The target was a DUF4259 domain-containing protein from Corynebacterium.

Target sequence: MSTWDDTVFADENNVDFLVECDELDERDLVRALQDACTVALNHATPGDADHTTGLCAATVAAIWAGAPFTSAEVADDHPLIRSHIGACPDSFQEVALQVLDGHLDATGEDAPDGLETYVEALS

Starting nanobody, numbered sequentially along the chain: EVQLVESGGGLVKPGGSLRLSCAASGFTFDYYTMAWFRQAPGKEREFVSAINSSGITAYADSVKGRFTISRDNAKNSLYLQMNSLRAEDTAVYYCAARGFAIFGRGEYVANTYWGQGTLVTVSS

Structure prediction before any mutation:
């Protein structure tokens, strides 16, 4: 059974997104992650690459807000995942919650392990 | 229907400059990451530069410091200012509209739309 963080971070689209995030300074990083969430909520269709990228960004927000995660190798490859633990900006946390809560609602009882915990961390 | 129309290509001497334009229609331009790619004869298409919806820019190492990407959301237009041109810059330059991406360098990004291309030739 796959955990949520393993599932979302292993997606081929999200591997490449995280590589691009690695090149950003702190201010641009936070803005890019928040923008990915905004696009997923307002301008993407579930299942599209833009929605998948929004799920990735929202999961990073949840980790910054204190969610436990099992993807140690991904976090080692992408220091951004750990860089703001305890310091998720409020506006980013708010939009990330909408993304993950909406996905949890759409997935229902079939959600991968841990998604509900990530939603709770953003609440 | 999505349309991307490039212009501004031409013949220029080494060290010269050109400004490429891309006029976009058929989608909500403001939310897309816009990019320039190029393809020299016999080579694979390669990333040149991108600018996302928030104005974050990226450049291939080979063009950094010489090329400047910009966008005008009011005019649905993307630009590439190319200075200090070299023979190696000779290629067909393509405008691309990509879904959400920071830079959009990878080929995996869904919903990529391509223009027809404009030829840039840098020759003595």
């Amino acid at each position: 059974m796959s955990t949520w963080d393993d599932t979302v971070f292993a997606d081929e689209n999200n591997v490449d997104f995280l590589v691009e995030c690695d090149e950003l300074d702190e201010r641009d990083l936070v803005r890019a992650l928040q923008d990915a969430c905004t696009v997923a909520l307002n301008h993407a269709t579930p299942g599209d690459a833009d929605h998948t990228t929004g799920l990735c960004a929202a999961t990073v927000a949840a980790i910054w807000a204190g969610a436990p995660f099992t993807s140690a190798e991904v976090a080692d490859d992408h220091p951004l995942i750990r860089s703001h633990i305890g310091a998720c900006p409020d506006s980013f946390q708010e939009v990330a919650l909408q993304v993950l809560d909406g996905h949890l609602d759409a997935t229902g009882e079939d959600a991968p392990d841990g998604l509900e915990t990530y939603v709770e961390a953003l609440s | 229907e999505v349309q991307l129309v490039e212009s501004g290509g031409g013949l220029v001497k080494p060290g010269g400059s050109l400004r490429l334009s891309c006029a976009a229609s058929g989608f909500t331009f403001d939310y897309y990451t816009m990019a320039w790619f190029r393809q020299a004869p016999g080579k694979e298409r390669e990333f040149v530069s991108a600018i996302n919806s928030s104005g974050i820019t990226a450049y291939a190492d080979s063009v950094k410091g010489r090329f400047t990407i910009s966008r005008d959301n009011a005019k649905n237009s993307l630009y590439l200012q190319m200075n200090s041109l070299r023979a190696e810059d000779t290629a067909v330059y393509y405008c691309a509209a990509r879904g959400f991406a920071i830079f959009g360098r990878g080929e995996y990004v869904a919903n990529t739309y391509w223009g027809q291309g404009t030829l840039v030739t840098v020759s003595s």

Nothing was tested at the bench, so every structure and outcome here is a computed prediction.

## Round 1: positions 52, 107 and 109

The binder edits were N to S at position 52 in CDR2, plus E to F at 107 and V to Q at 109 in CDR3. None of the old residues touched the target consistently. The predicted interface became stronger, and this variant became the parent.

S52 hydrogen-bonded to target D35 and Q109 to target N13, while F107 found no steady partner. Binder I56 settled against target R31, and binder R105 lost its salt bridge to target E23. The new hydrogen bonds may have helped, as may removing a negative charge near an acidic target, but no edit was tested alone.

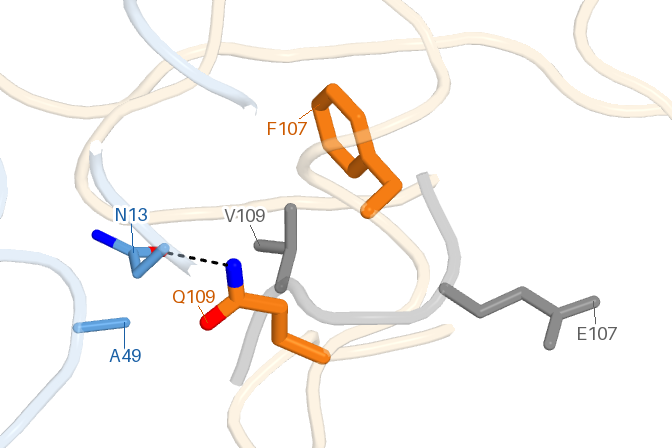
V to Q at 109 and E to F at 107 with target N13 and A49, showing old side chains in gray, new ones in orange and target residues in blue. Here and below, any dashes link polar atoms that lie close in one sampled model; some don't hold up in repeat predictions, and the text doesn't count them.

## Round 2: positions 55 and 104

Next came G to W at position 55 in CDR2 and G to Y at 104 in CDR3. The glycines had grazed target R31 and E20, respectively. This binder was a stronger predicted hit than the parent and replaced it.

W55 made no lasting contact and Y104 only brushed E20, so the contacts did not explain the gain.

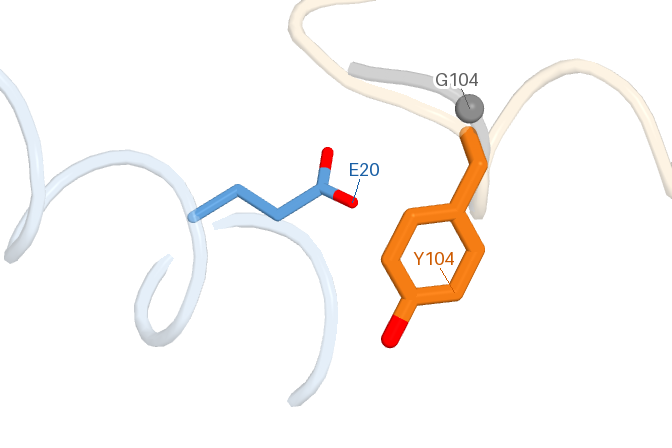
G to Y at 104, with target E20.

## Round 3: positions 100, 104 and 109

CDR3 took F to Y at position 100, Y to S at 104 and Q to G at 109. F100 had nestled among target F17, A32, D35, A36, V39 and T53, Y104 had brushed E20, and Q109 had rested on A49. Together, the edits probably impaired binding severely.

Y100 kept most of those neighbors and hydrogen-bonded to the backbone of target A32. S104 still brushed E20, and G109 lost contact. Burying a hydroxyl or loosening the loop with glycine could have been costly.

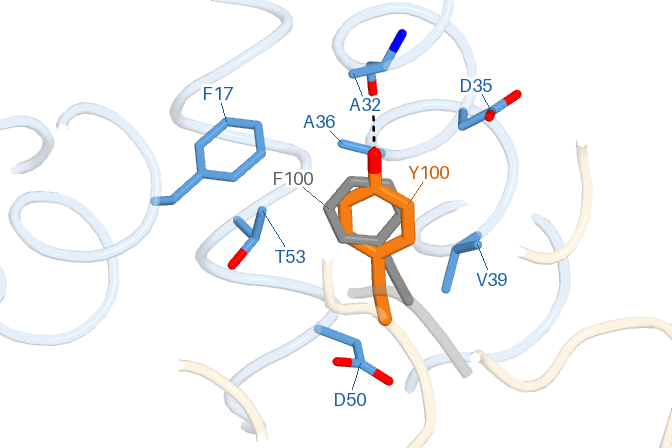
F to Y at 100, with target F17, A32, D35, A36, V39, D50 and T53.

## Round 4: positions 31 and 102

Y to L at position 31 in CDR1 came with I to M at 102 in CDR3. Y31 had leaned on target H43, and I102 had sat among target F17, E20, C21, L24 and A32. The variant's predicted affinity decreased sharply.

L31 still reached H43, but M102 lost the isoleucine's packing and made only a backbone hydrogen bond to E20. That loss of hydrophobic contact seemed the likelier cause.

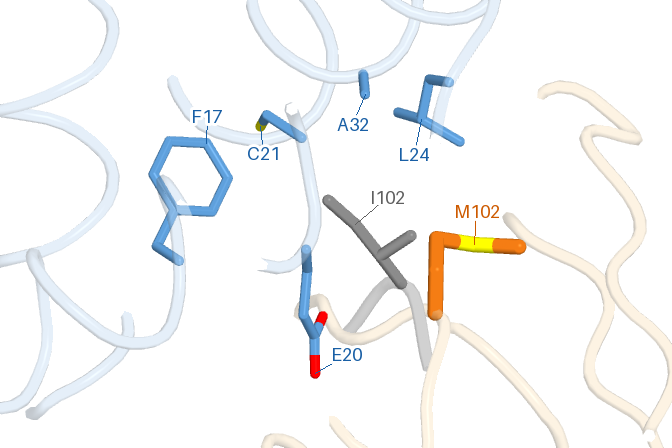
I to M at 102, with target F17, E20, C21, L24 and A32.

## Round 5: positions 56, 102 and 111

The edits were I to Y at position 56 in CDR2, with I to R at 102 and N to K at 111 in CDR3. I56 had lain against target D28, R31 and A32, I102 had covered its hydrophobic patch, and N111 had skimmed target D48. The modelled interface became far weaker.

No reliable binding pose emerged. A charged arginine on a nonpolar patch was one plausible culprit.

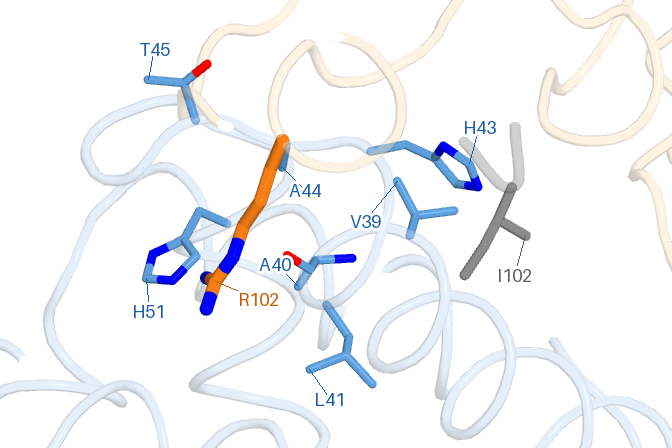
I to R at 102, overlaid on the parent's pose, with target V39, A40, L41, H43, A44, T45 and H51.

## Round 6: positions 54, 99 and 105

This round combined S to G at position 54 in CDR2 with G to V at 99 and R to D at 105 in CDR3. S54 had hydrogen-bonded to target D35, G99 had grazed V39 and D50, and R105 had formed salt bridges with D16 and E20. The result was a much weaker predicted hit than the parent.

The binder could not be placed with confidence. Losing the serine hydroxyl and reversing the charge at 105 could both have contributed.

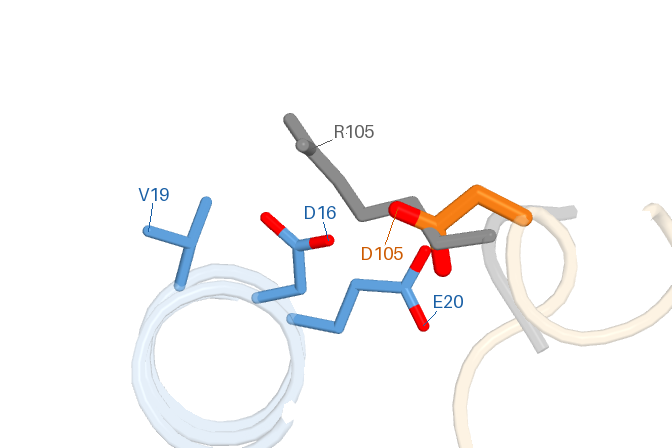
R to D at 105, overlaid on the parent's pose, with target D16, V19 and E20.

## Round 7: position 102

The sole edit was I to T at position 102, the residue seated by target F17, C21 and L24. It probably impaired binding badly.

The pose became uncertain. Threonine branches like isoleucine but is smaller and polar, which suggested that this patch needed nonpolar bulk.

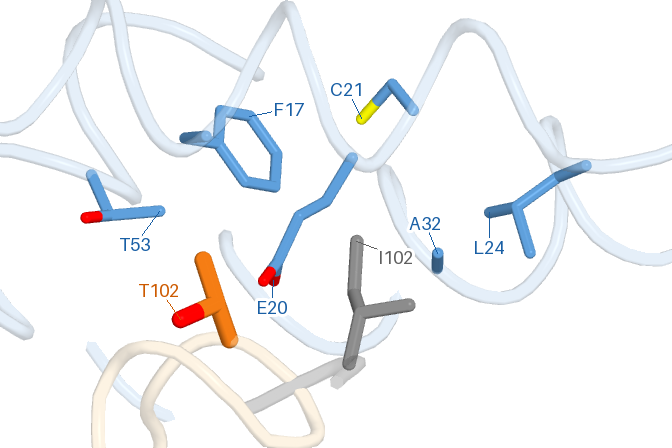
I to T at 102, overlaid on the parent's pose, with target F17, E20, C21, L24, A32 and T53.

## Round 8: positions 56, 102 and 109

The binder took I to A at position 56, I to L at 102 and Q to T at 109. Both isoleucines had touched target A32 and its surroundings, while Q109 had met target A49. Computed affinity decreased steeply.

There was no trustworthy pose to inspect. Shape may have mattered at 102, since leucine is also hydrophobic, but trimming I56 could equally have been responsible.

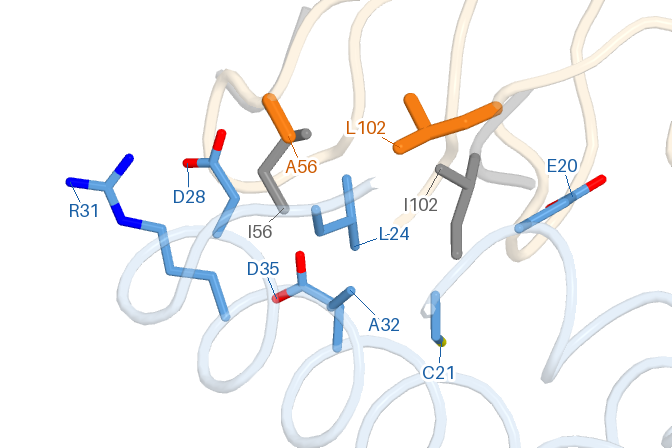
I to L at 102 and I to A at 56, with target E20, C21, L24, D28, R31, A32 and D35.

## Round 9: position 105

R to E at position 105 replaced the arginine that had paired with target D16 and E20. Under this edit, the predicted interface became much weaker.

No convincing complex formed in the prediction. Glutamate would trade the salt bridges for repulsion from the acidic helix, an explanation that also fitted aspartate in round 6.

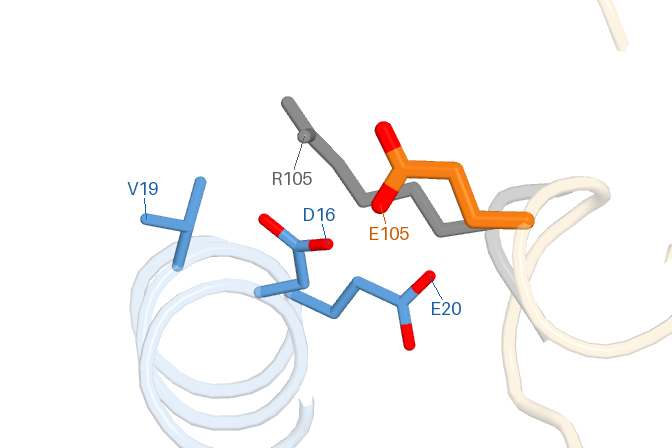
R to E at 105, with target D16, V19 and E20.

## Round 10: position 54

S to E at position 54 replaced a hydrogen-bond partner of target D35. This binder was a far weaker predicted hit than the parent.

E54 pressed against D35, and binder F100 lost touch with target A32. Repulsion between the adjacent carboxylates was the likely problem.

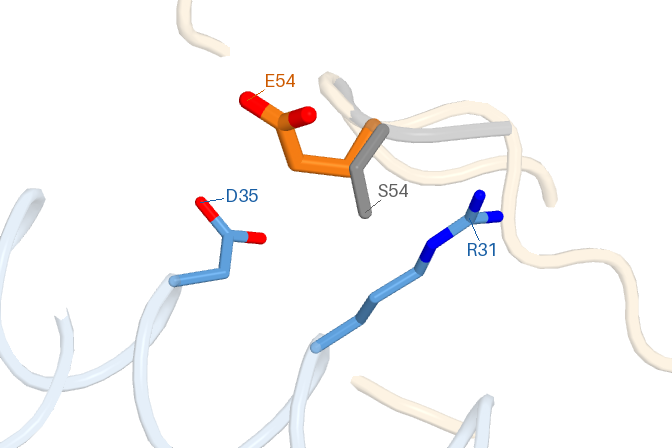
S to E at 54, with target R31 and D35.

## Round 11: position 100

F to L at position 100 swapped out the ring that had spanned target F17, A32, D35, A36, V39 and T53. The edit probably impaired binding greatly.

L100 touched target A36, V39, D50 and T53 but no longer reached F17, A32 or D35. Hydrophobicity alone was apparently insufficient without the reach of a broad, flat ring.

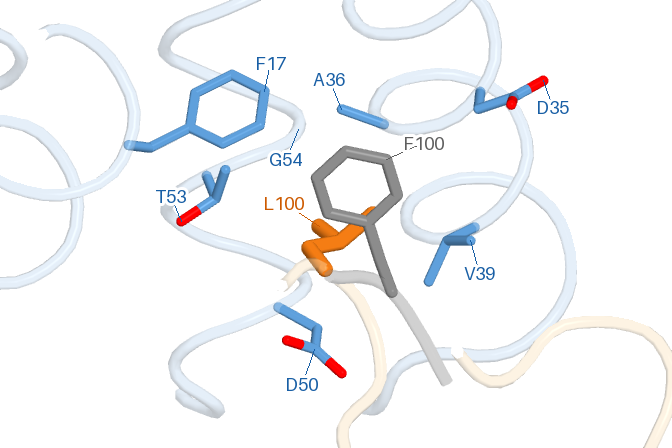
F to L at 100, with target F17, D35, A36, V39, D50, T53 and G54.

## Round 12: positions 54, 99 and 105

The edits were S to P at position 54, G to A at 99 and R to K at 105. S54 had bonded to target D35, G99 had skimmed V39 and D50, and R105 had held D16 and E20. The variant's expected affinity fell a long way.

Its placement was unresolved. Proline cannot donate serine's hydrogen bond, and lysine keeps the charge but lacks arginine's forked tip, so either might have hurt.

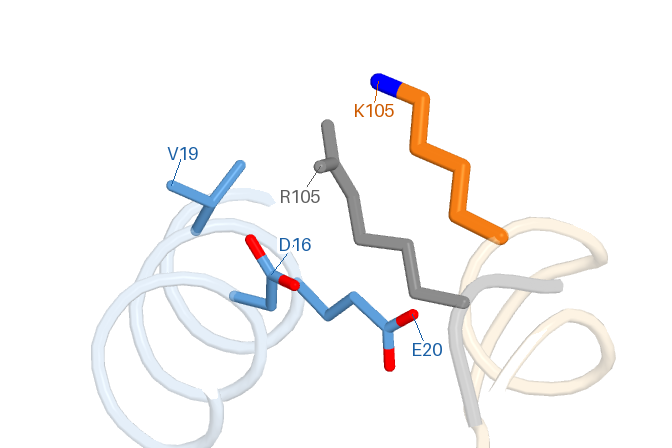
R to K at 105, with target D16, V19 and E20.

## Round 13: position 111

N to I at position 111 changed a residue that had only just reached target D48. The computed interface became far weaker.

No dependable pose remained, and so light a contact hardly explained the loss. Asparagine may have supported the loop's shape or suited the polar surroundings.

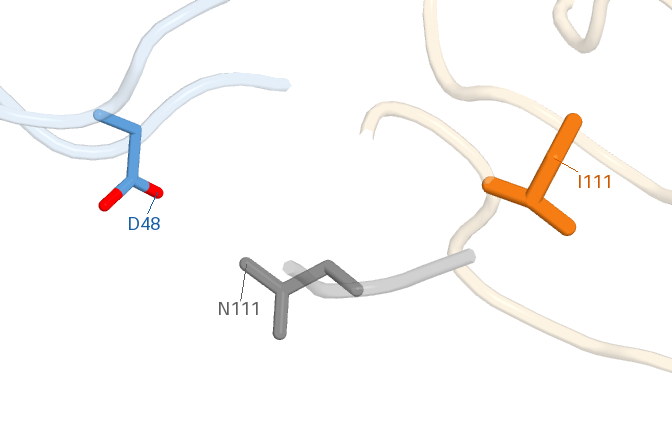
N to I at 111, overlaid on the parent's pose, with target D48.

## Round 14: positions 100, 102 and 109

CDR3 received F to N at position 100, I to V at 102 and Q to T at 109. F100 and I102 had covered the nonpolar surface around target F17, and Q109 had touched A49. The variant was predicted to be a much weaker hit than the parent.

N100 hydrogen-bonded to the backbone of target D50 but gave up F17, A32 and D35. V102 lost target C21 and A32, and T109 had no steady partner. The smaller side chains probably left that surface poorly covered.

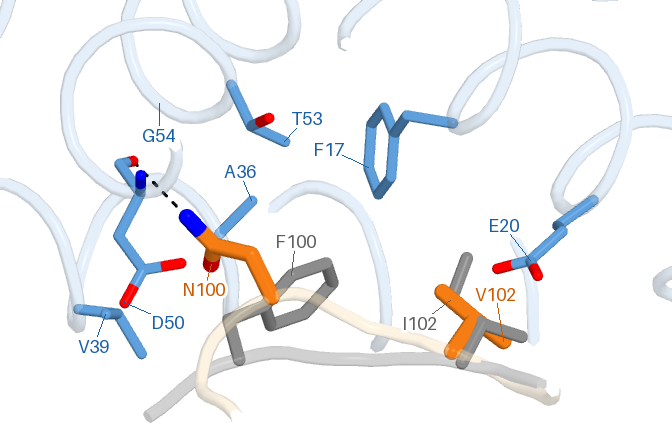
F to N at 100 and I to V at 102, with target F17, E20, A36, V39, D50, T53 and G54.

## Round 15: positions 54 and 103

S to R at position 54 was paired with F to V at 103 in CDR3. S54 had bonded to target D35, while F103 had lain across target E20 and E23, its backbone bonded to E20. The pair probably did heavy damage to binding.

The binding geometry was unclear. Arginine may have been too bulky despite complementing D35 in charge, or valine too short to replace the ring.

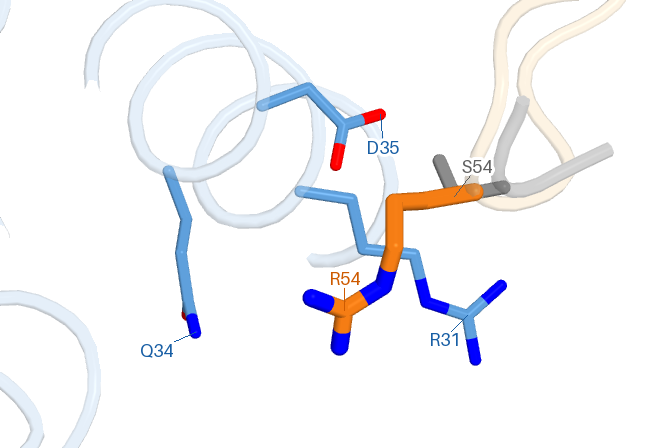
S to R at 54, with target R31, Q34 and D35.

## Round 16: position 99

G to L at position 99 added a side chain where glycine had scarcely reached target V39 and D50. Predicted affinity increased greatly, and this variant replaced the round 2 design as the parent.

L99 packed against target V39 and H43, and binder N111 gained a hydrogen bond to target D48, although F100 slipped off target A32. Leucine probably filled unused space. Valine and alanine here had come with edits at 54 and 105, which could have masked any benefit.

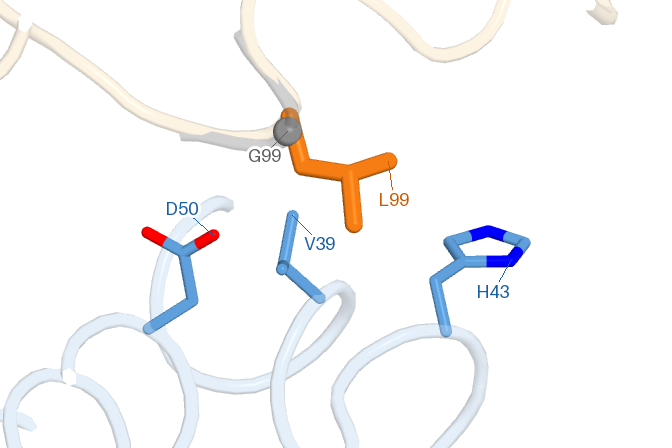
G to L at 99, with target V39, H43 and D50.

## Round 17: positions 56 and 103

The new parent took I to N at position 56 and F to P at 103. I56 had contacted target D28, R31 and A32, and F103 had covered E20, E23 and L24. The modelled interface became much weaker.

No pose was well supported. Proline lacks both the aromatic ring and a backbone NH to offer E20, and asparagine may have packed less well than isoleucine.

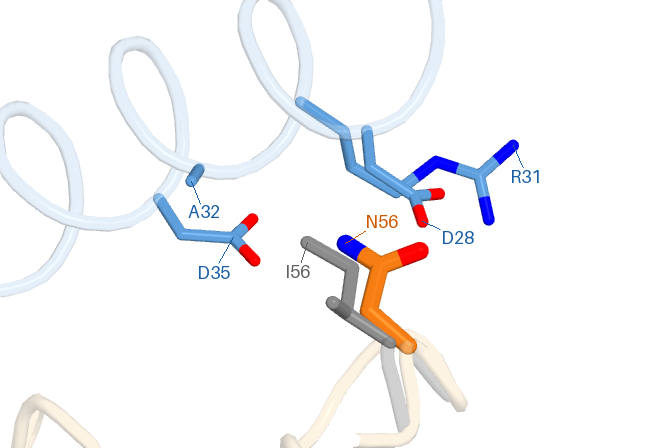
I to N at 56, overlaid on the parent's pose, with target D28, R31, A32 and D35.

## Round 18: position 54

S to T at position 54 altered the residue that had hydrogen-bonded to target D35 and, through the backbone, to R31. This binder was a comparable predicted hit to the parent, which was retained.

T54 kept both bonds and added packing against D35. Preserving a hydroxyl on a small side chain probably explained the tolerance.

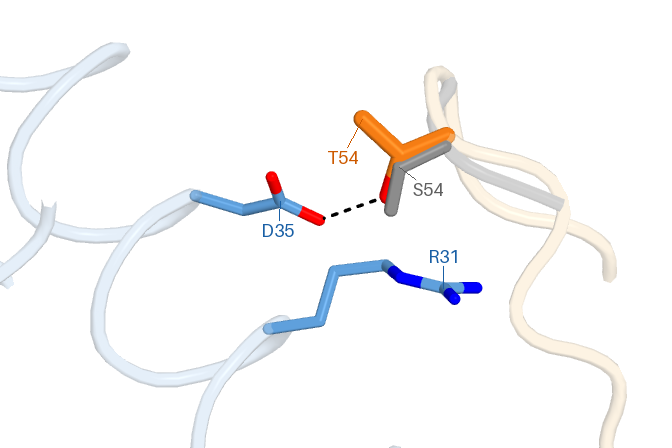
S to T at 54, with target R31 and D35.

## What the predictions favored

The best design came from round 16 and was predicted to bind far better than the start. It carried N to S at 52, G to W at 55, G to L at 99, G to Y at 104, E to F at 107 and V to Q at 109.

Final sequence: EVQLVESGGGLVKPGGSLRLSCAASGFTFDYYTMAWFRQAPGKEREFVSAISSSWITAYADSVKGRFTISRDNAKNSLYLQMNSLRAEDTAVYYCAARLFAIFYRGFYQANTYWGQGTLVTVSS

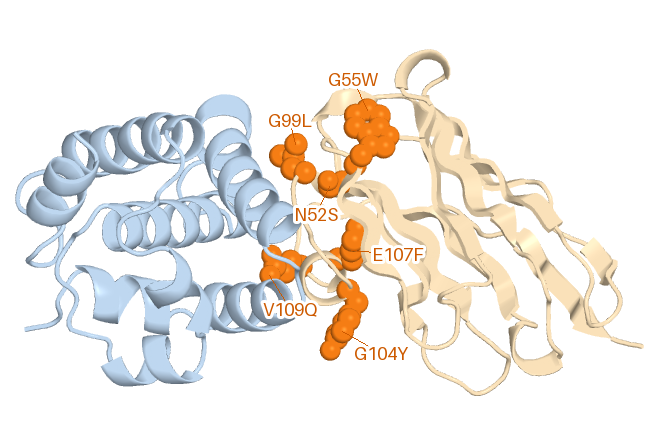
The final complex, with the target in pale blue, the binder in pale orange and side chains that differ from the start as orange spheres.

The predictions favored a hydrophobic CDR3 core against the target's helices: leucine at 99, phenylalanine at 100 and isoleucine at 102. Around it, they favored partners for the target's acids: arginine at 105 for D16 and E20, serine or threonine at 54 for D35, and asparagine at 111 for D48. Binder I56 and F103 added packing, though neither was edited alone.

The edits to avoid, by the same predictions, were acids at 54 or 105, smaller or more polar side chains at 100 or 102, and isoleucine at 111.